# Designing a minibinder against a YdhG-like domain-containing protein

Our target is a bacterial YdhG-like domain-containing protein.

Target sequence: MVIKKSTAPRDADDYLSRVPEESRAALEKLRCTIKSVVPTAEEVISYQIPTFKLGGRMLVSYAAFSEHCSFFPGAGPIEAHKSELKSYQTSKGTIRFTPDKPLRASLVKKLVMTRVKLNAQSMQKRAAGKQPKTKAARAAG

Starting binder sequence: QDEEEIEEMAEIFEEMLKGDPIFISARTISEMYRRLARKLRRLKSPNSRRLRRRLKEAYKIFKKKNQ

Predicted starting complex, target first:
Amino acid sequence: MVIKKSTAPRDADDYLSRVPEESRAALEKLRCTIKSVVPTAEEVISYQIPTFKLGGRMLVSYAAFSEHCSFFPGAGPIEAHKSELKSYQTSKGTIRFTPDKPLRASLVKKLVMTRVKLNAQSMQKRAAGKQPKTKAARAAG
Amino acid sequence: QDEEEIEEMAEIFEEMLKGDPIFISARTISEMYRRLARKLRRLKSPNSRRLRRRLKEAYKIFKKKNQ
Repeated sequence: MVIKKSTAPRDADDYLSRVPEESRAALEKLRCTIKSVVPTAEEVISYQIPTFKLGGRMLVSYAAFSEHCSFFPGAGPIEAHKSELKSYQTSKGTIRFTPDKPLRASLVKKLVMTRVKLNAQSMQKRAAGKQPKTKAARAAG
Repeated sequence: QDEEEIEEMAEIFEEMLKGDPIFISARTISEMYRRLARKLRRLKSPNSRRLRRRLKEAYKIFKKKNQ
């Protein structure tokens, strides 16, 4: 067991084990809700943060910061559900929240479902408009 | 990895640079920056050029704060 930890997280469990308790609890709840919507999605570490991928494509990510947590469902889902996000700080593809005001499970489900729909539509357009280059999408490296 | 994913990762990384993410070293941030900047350069689109410029500026600010 290494006493000093300055290395990249090995997986989401490792990432979350390093997060302070209040933020960890909030992110674990978020994580469970995402898994309930997309149980077949793979959860990996991408660019040092937990990232869910479905069919080899990026779906949603989350991260802890010193003063808040963030959920990254993408710009499309945020735009589609803007009215339900009025009480949260948002930017283009980011929703900031704190453990005191977590995202409700129903809203997280809507955001993730919208992202699944948008990803599927994007893949259909690419397949229809171009000759296949490979049989399957590859996960981002 | 398609153009849309690379650009989305760049936007997420920009948010990480602007915030104070826990448990990410400055060396790791430098490696991530170089990797993403290279991917954005290869895309050669107006949006990717805009993102690369934004990412470079955010990275410069991050480096000054984390010397």

Every structure and binding outcome here was computed by a model, not measured.

## Helix 1 and the loop that follows it

We began with E15D. In the binder's first helix, Glu15 hydrogen-bonded to the target's Ser91, touched Thr94 and formed a salt bridge with Arg96. The predicted effect on binding was essentially null. Aspartate, one carbon shorter, lost the salt bridge but added a hydrogen bond to Thr94, perhaps an even trade. We kept the starting design.

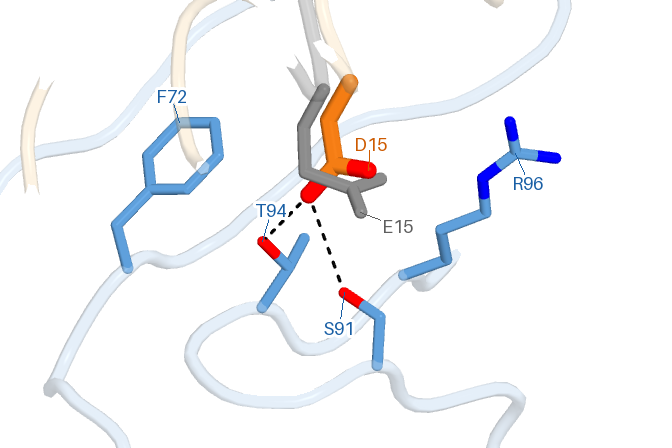
E15D near target Ser91, Thr94 and Arg96, with the old side chain gray, the new one orange and target residues blue. In every panel, a dashed line is a polar contact in that particular model; the text goes by what most predictions agree on, which may be fewer bonds.

Next came E14I/D20L/I22V. Binder Glu14 had no lasting contact, while in the loop Asp20 bonded to target Ser66, and Ile22 lay against Pro20, Ala64 and Phe65. Relative to the start, the set seemed to leave predicted complex formation unaffected, and was dropped. Ile14 stayed uninvolved, and Leu20 and Val22 made fewer contacts but preserved backbone hydrogen bonds to target Ser66 and Ala64. Those bonds may matter more than the side chains.

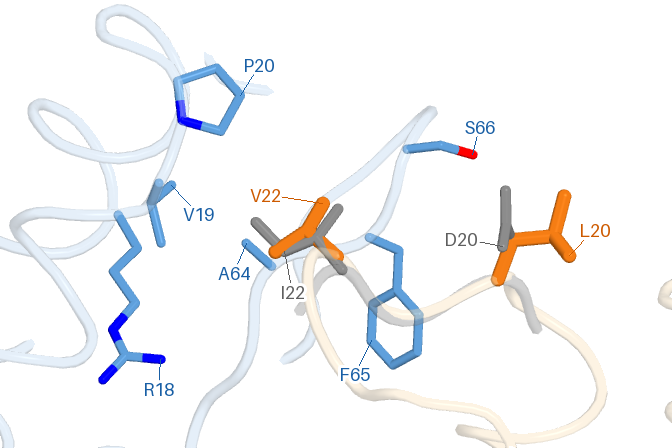
I22V and D20L near target Pro20, Ala64, Phe65 and Ser66.

Step 3, E5K/E11L/E15D, replaced three helix 1 glutamates. Besides Glu15, these were Glu5, bonded to the backbone of target Met58, and Glu11, paired with target Lys92. The modelled complex showed impaired binding. Lys5 lost its hold, Leu11 touched Lys92 without a salt bridge, and the binder's Leu36 and Lys39 left target Tyr47. E15D alone had been neutral, so I suspect the other mutations, or the combined loss of negative charge against a basic surface.

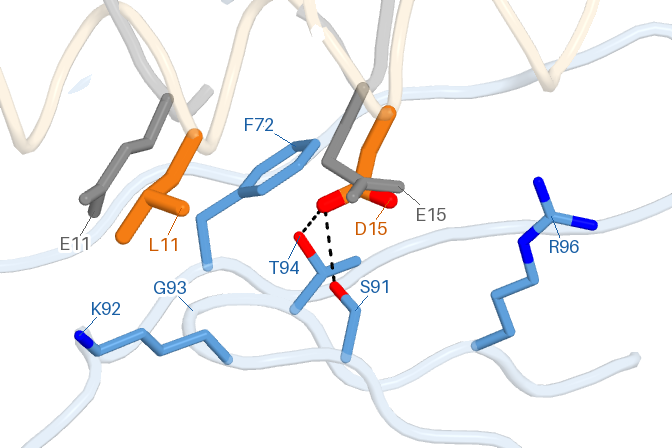
E15D and E11L near target Ser91, Lys92, Thr94 and Arg96.

Then G19P changed a binder loop glycine that only grazed target Phe65. The prediction was strongly unfavorable. Pro19 found no lasting partner, though the binder's Gln1 gained a hydrogen bond to target Arg126. Contacts hardly explain so large a loss; proline's rigid ring and missing amide hydrogen probably disturbed the backbone leaving helix 1.

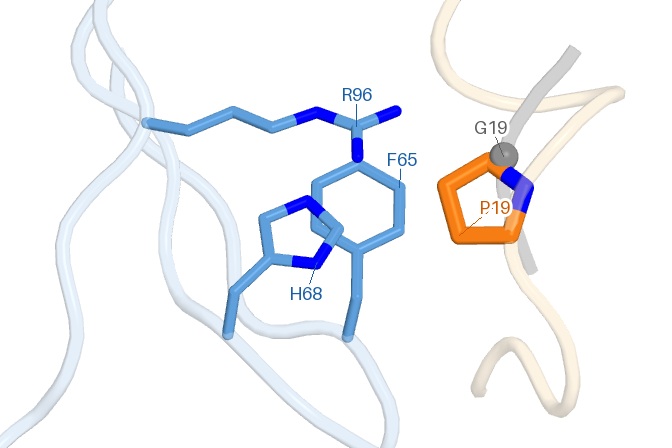
G19P near target Phe65, His68 and Arg96.

## Around the target's Tyr47 and Ile49

Still on the starting design, L36Y altered a helix 2 leucine resting against target Tyr47. It seemed to leave predicted complex formation unchanged, and was not kept. Tyr36 touched the same residue, while binder Met32 lost target Gln48. The larger ring apparently found nothing extra to grip.

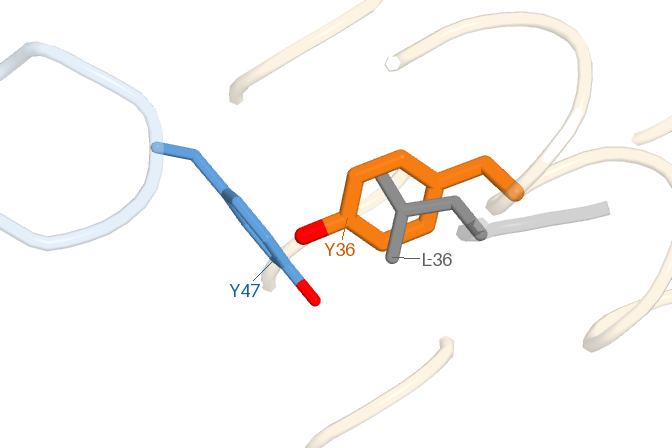
L36Y beside target Tyr47.

Step 6 was E8F/M9Q/D20I. Binder Glu8 touched target Met58 and paired with Arg115, Met9 lay against Tyr47 and Met58, and Asp20 held Ser66. Following these mutations, modelled binding was weaker. Phe8 spread across the target's Met58, Val60, Gly74 and Arg115, and Gln9 kept methionine's partners. Ile20, however, lost the hydrogen bonds to Ser66, and binder Lys39 lost its bond to Tyr47. The loosened loop is a plausible cause, though it was not isolated.

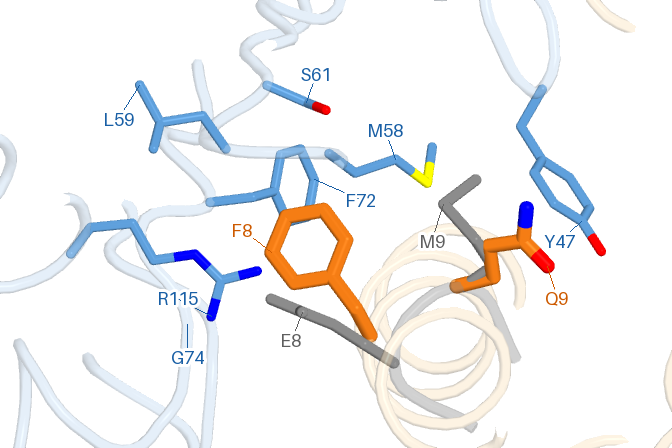
E8F and M9Q near target Tyr47, Met58, Phe72 and Arg115.

In I12W/D20V/R35Q, the binder residues replaced were Ile12, against target Phe72, Asp20, on Ser66, and Arg35, which brushed Tyr47. The predicted effect was unfavorable. Trp12 added target Ile49, but binder Glu8 came off Met58. Val20 kept the backbone bond, and Gln35 made no persistent contact. Tryptophan may have crowded the interface, or a β-branched residue may suit position 20 poorly; this step cannot separate them.

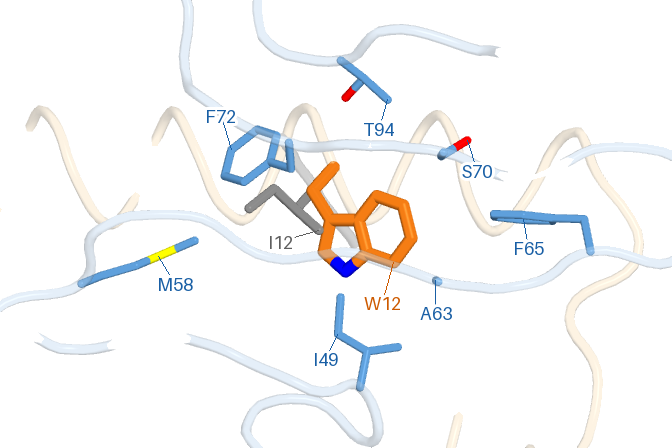
I12W among target Ile49, Met58, Phe65 and Phe72.

## Between the target's Met58 and Phe72

Step 8, E8M, again on the starting design, replaced the binder glutamate that touched target Met58 and paired with Arg115. The model favored complex formation with this mutation, and it became the best design so far. Met8 kept the Met58 contact, and binder Glu4 took over the Arg115 salt bridge. Binder Glu7 replaced Glu11 as the partner of target Lys92, while Leu36 and Lys39 let go of Tyr47. A nonpolar side chain probably suited this largely hydrophobic spot better than a carboxylate.

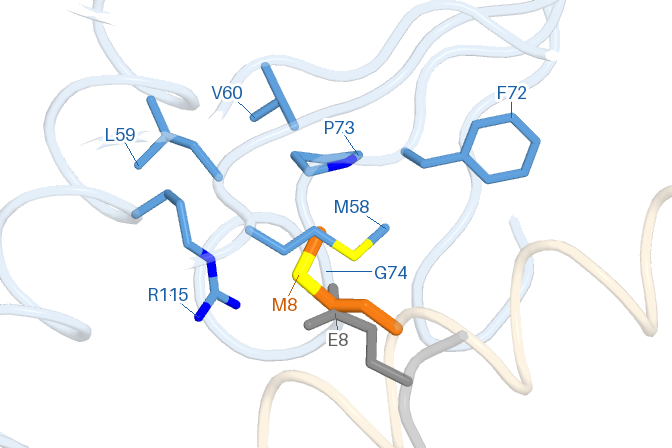
E8M near target Met58, Val60, Phe72 and Arg115.

M8Y then changed that methionine, whose only steady partner was target Met58. The modelled complex showed improved binding, and we carried Tyr8 forward. It contacted the target's Met58, Phe72, Gly74 and Arg115, and hydrogen-bonded to Ser61 and the backbones of Ser61 and Phe72. The salt bridges just gained disappeared, so the broad ring, filling the site more fully, was the likely source of the gain.

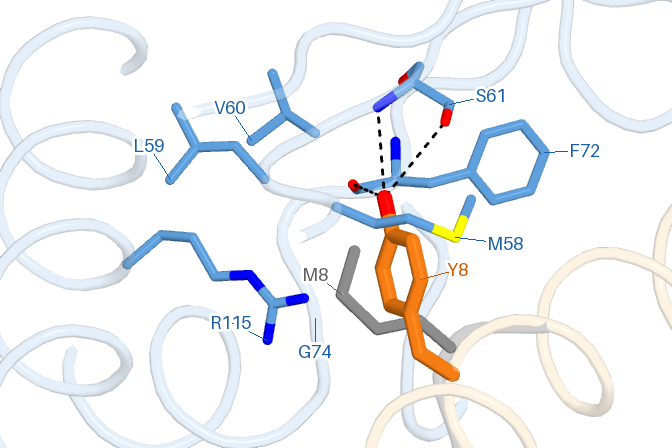
M8Y near target Met58, Ser61, Phe72, Gly74 and Arg115.

## The loop and the flanking helices

On that design came F13I/G19Y/F23N. Binder Phe13 had no regular partner, Gly19 skimmed the target's Phe65, Ser66, His68 and Arg96, and Phe23 leaned on Arg18. The prediction was favorable, and all three mutations joined the best design so far. Ile13 reached target Tyr47, Tyr19 settled against Phe65, His68 and Arg96, and Asn23 bonded to the backbone of Arg18. Tyrosine presumably added surface without proline's backbone constraint, but no single mutation can take the credit.

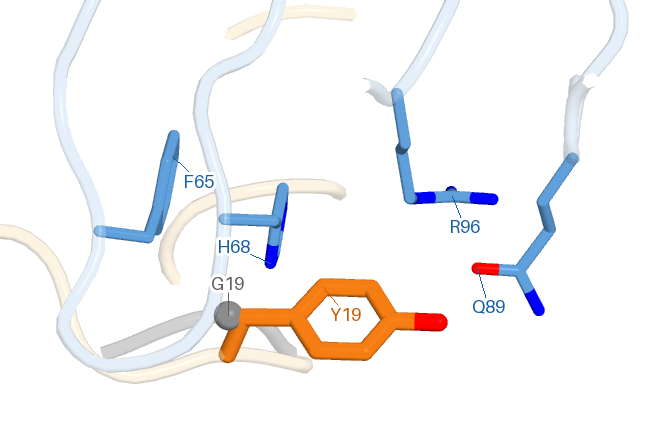
G19Y near target Phe65, His68, Gln89 and Arg96.

R41K changed a helix 2 arginine that stayed clear of the target. Predicted complex formation seemed unaffected, so Arg41 remained. Lysine also stayed clear, and it preserved the charge.

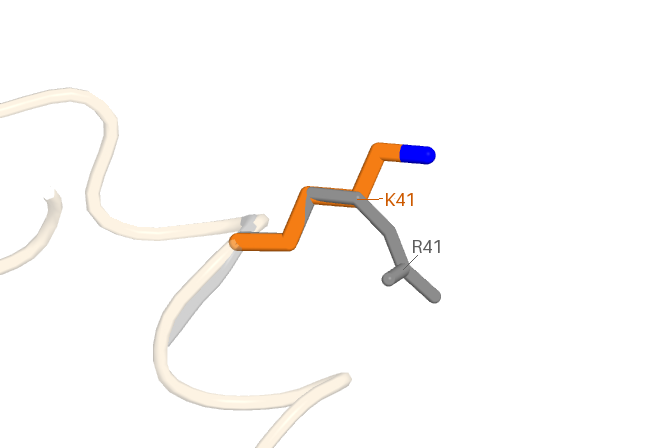
R41K, with no target residue close enough to be drawn.

With D20P we returned to the binder's Asp20, which now touched target Ser66 and bonded to it only through the backbone. Modelled binding was unchanged, and Asp20 stayed. Pro20 kept both interactions, presumably bonding through its carbonyl, although binder Lys18 came near the like-charged target Arg96. Notice that the loop accepted proline here, just one residue along from position 19.

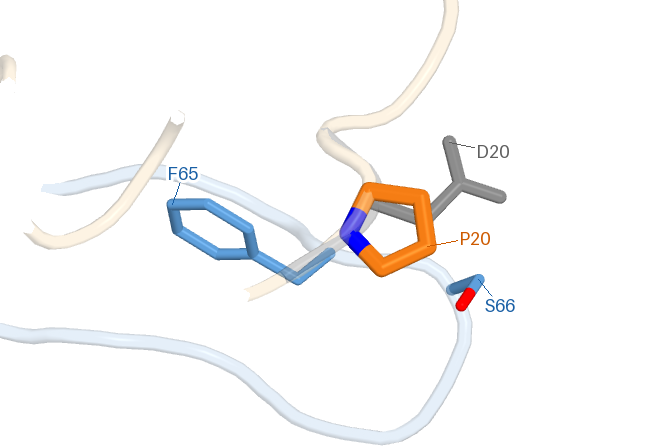
D20P beside target Phe65 and Ser66.

Step 13 was E11K. Binder Glu11 by now hydrogen-bonded to the target's Ser91, Thr94 and Gly93 backbone, and touched Lys92. The predicted effect was null, and the mutation was set aside. Lys11 retained only the Lys92 contact, suggesting that those hydrogen bonds contributed little overall.

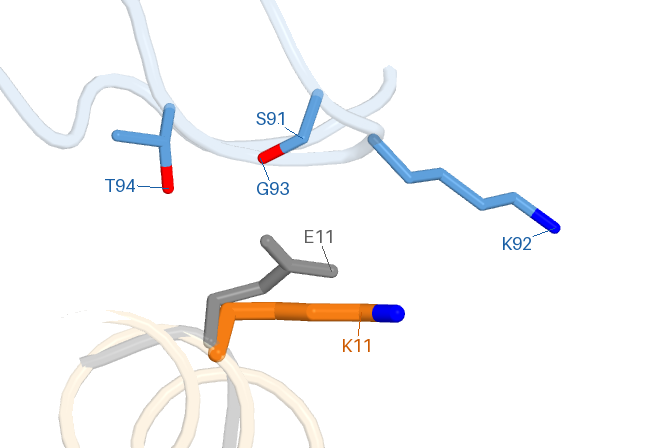
E11K beside target Ser91, Lys92, Gly93 and Thr94.

M32L replaced a helix 2 methionine spanning target Tyr47 and Gln48. Against the best design so far, it seemed to leave predicted complex formation as it was, and we kept methionine. Leu32 held Tyr47 but lost Gln48, and binder Arg50 approached the like-charged target Lys92. Hydrophobic contact with Tyr47 was probably enough.

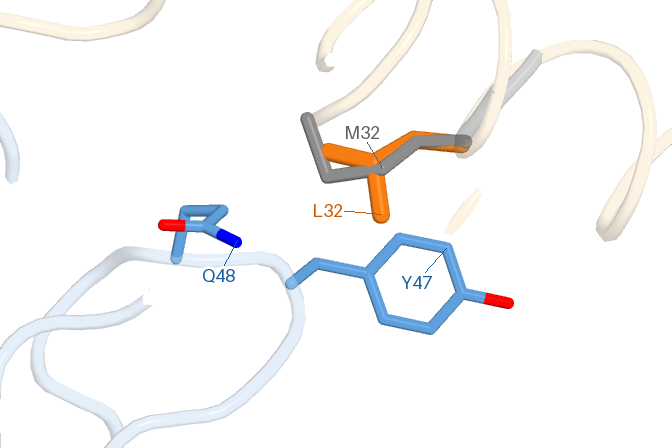
M32L beside target Tyr47 and Gln48.

## The target's central strands and their edges

Y8F removed the hydroxyl from the binder tyrosine lodged among the target's Met58, Val60, Phe72, Gly74 and Arg115 and bonded to Ser61. The modelled complex bound about as well, so Tyr8 stayed. Phe8 lost the hydrogen bonds but contacted target Thr51, Met58, Val60, Ser61 and Phe72, while binder Glu5 and Met9 slipped off Met58. I infer that the ring mattered more than the hydroxyl.

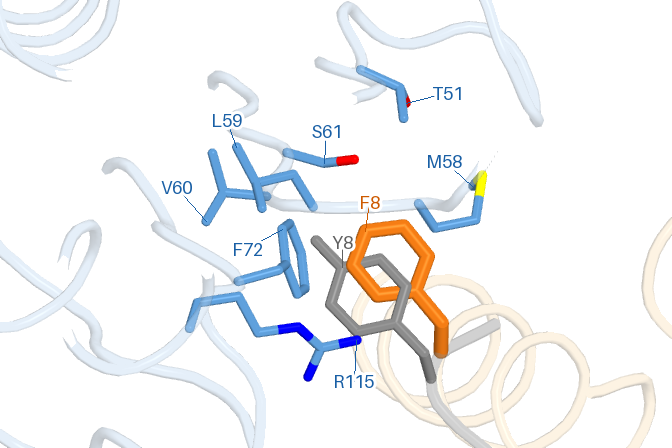
Y8F near target Thr51, Met58, Val60, Ser61 and Phe72.

E11R revisited the binder glutamate bonded to the target loop running from Ser91 to Thr94. The prediction showed no real effect on binding, and Glu11 stayed. Arg11 lost those bonds and lay against target Lys92 despite their shared charge. As with lysine, water may have screened the repulsion.

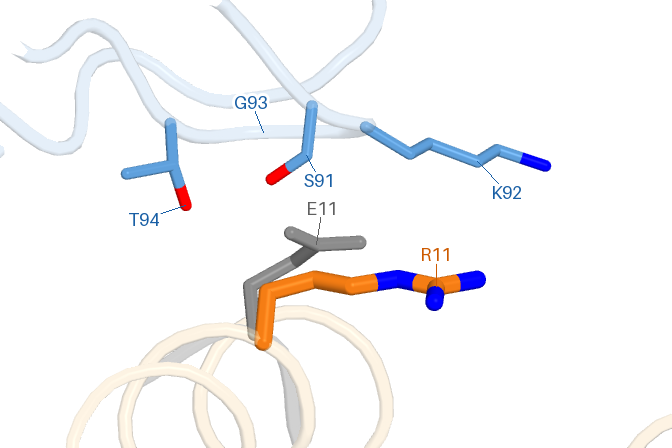
E11R beside target Ser91, Lys92, Gly93 and Thr94.

N23G removed the binder loop asparagine bonded to the backbone of target Arg18. Predicted complex formation seemed unaffected, and the mutation was not adopted. Gly23 made no lasting contact, so that bond was probably not what drove the gain in step 10.

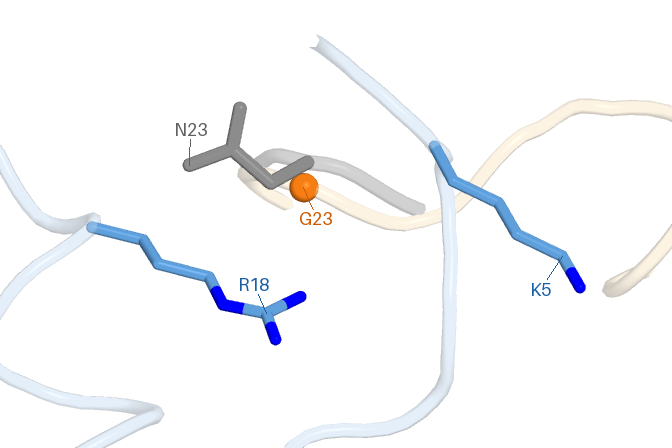
N23G near target Lys5 and Arg18.

Step 18 combined Y8F/M9Q/E31R. Binder Tyr8 occupied its site by target Met58 and Phe72, Met9 touched Tyr47 and Met58, and Glu31 in helix 2 had no partner. Modelled binding was unchanged, as was the best design so far. Phe8 stayed seated, Gln9 gave up Met58 but hydrogen-bonded to Tyr47, and Arg31 remained uninvolved. Phe8 and Gln9 also appeared in step 6, which points toward D20I as the trouble there, although the backgrounds differed.

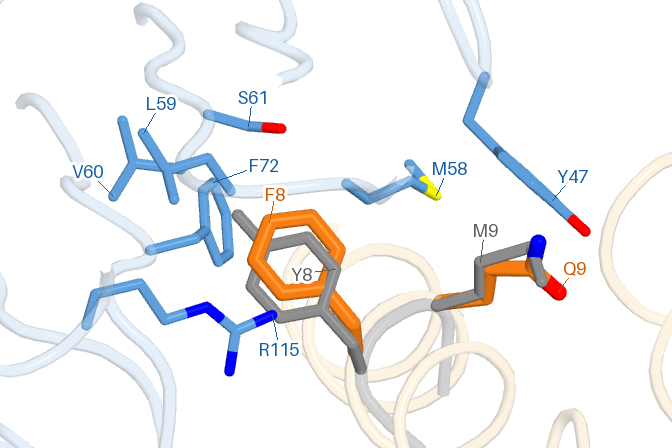
Y8F and M9Q near target Tyr47, Met58, Ser61 and Phe72.

## What this target wants

The overall best design came from step 10 and carried E8Y/F13I/G19Y/F23N. It was predicted to bind far better than the start, with a confidently modelled interface.

Final binder sequence: QDEEEIEYMAEIIEEMLKYDPINISARTISEMYRRLARKLRRLKSPNSRRLRRRLKEAYKIFKKKNQ

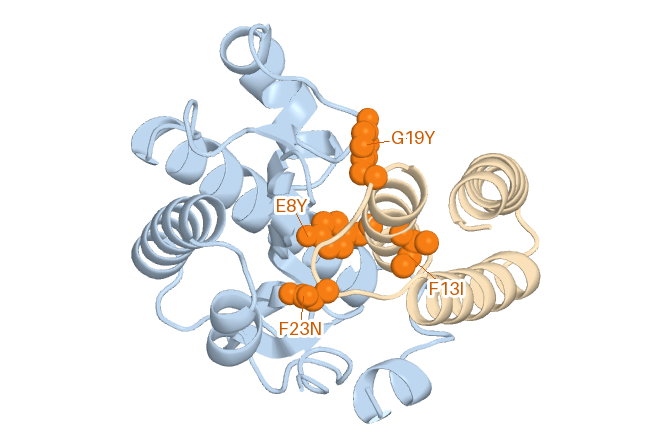
The whole final complex, with the target pale blue, the binder pale orange and side chains that differ from the start as orange spheres.

Most clearly, the predictions favor an aromatic ring at binder position 8, against the target's Met58, Val60 and Phe72, with the hydroxyl optional. Beside it, the best model placed medium-sized hydrophobic residues at binder positions 9, 12, 13 and 16, covering target Tyr47, Ile49, Met58, Phe65 and Phe72, though glutamine was tolerated at 9. Acidic binder residues at 2, 4, 5 and 15 met the target's Arg57, Arg126 and Arg96.

In the binder's loop, the predictions favor keeping the backbone bonds from positions 20 and 22 to target Ser66 and Ala64. They also favor Tyr19 against target Phe65, His68 and Arg96, though it was tested only alongside Ile13 and Asn23. Binder positions 11, 23 and 41 tolerated the single substitutions tried, as did the hydrophobic positions 32 and 36 facing target Tyr47.

Above all, the predictions argue against proline at binder position 19. More tentatively, since these came only in combinations, they discourage stripping several acidic residues from helix 1, tryptophan at 12, and isoleucine or valine at 20.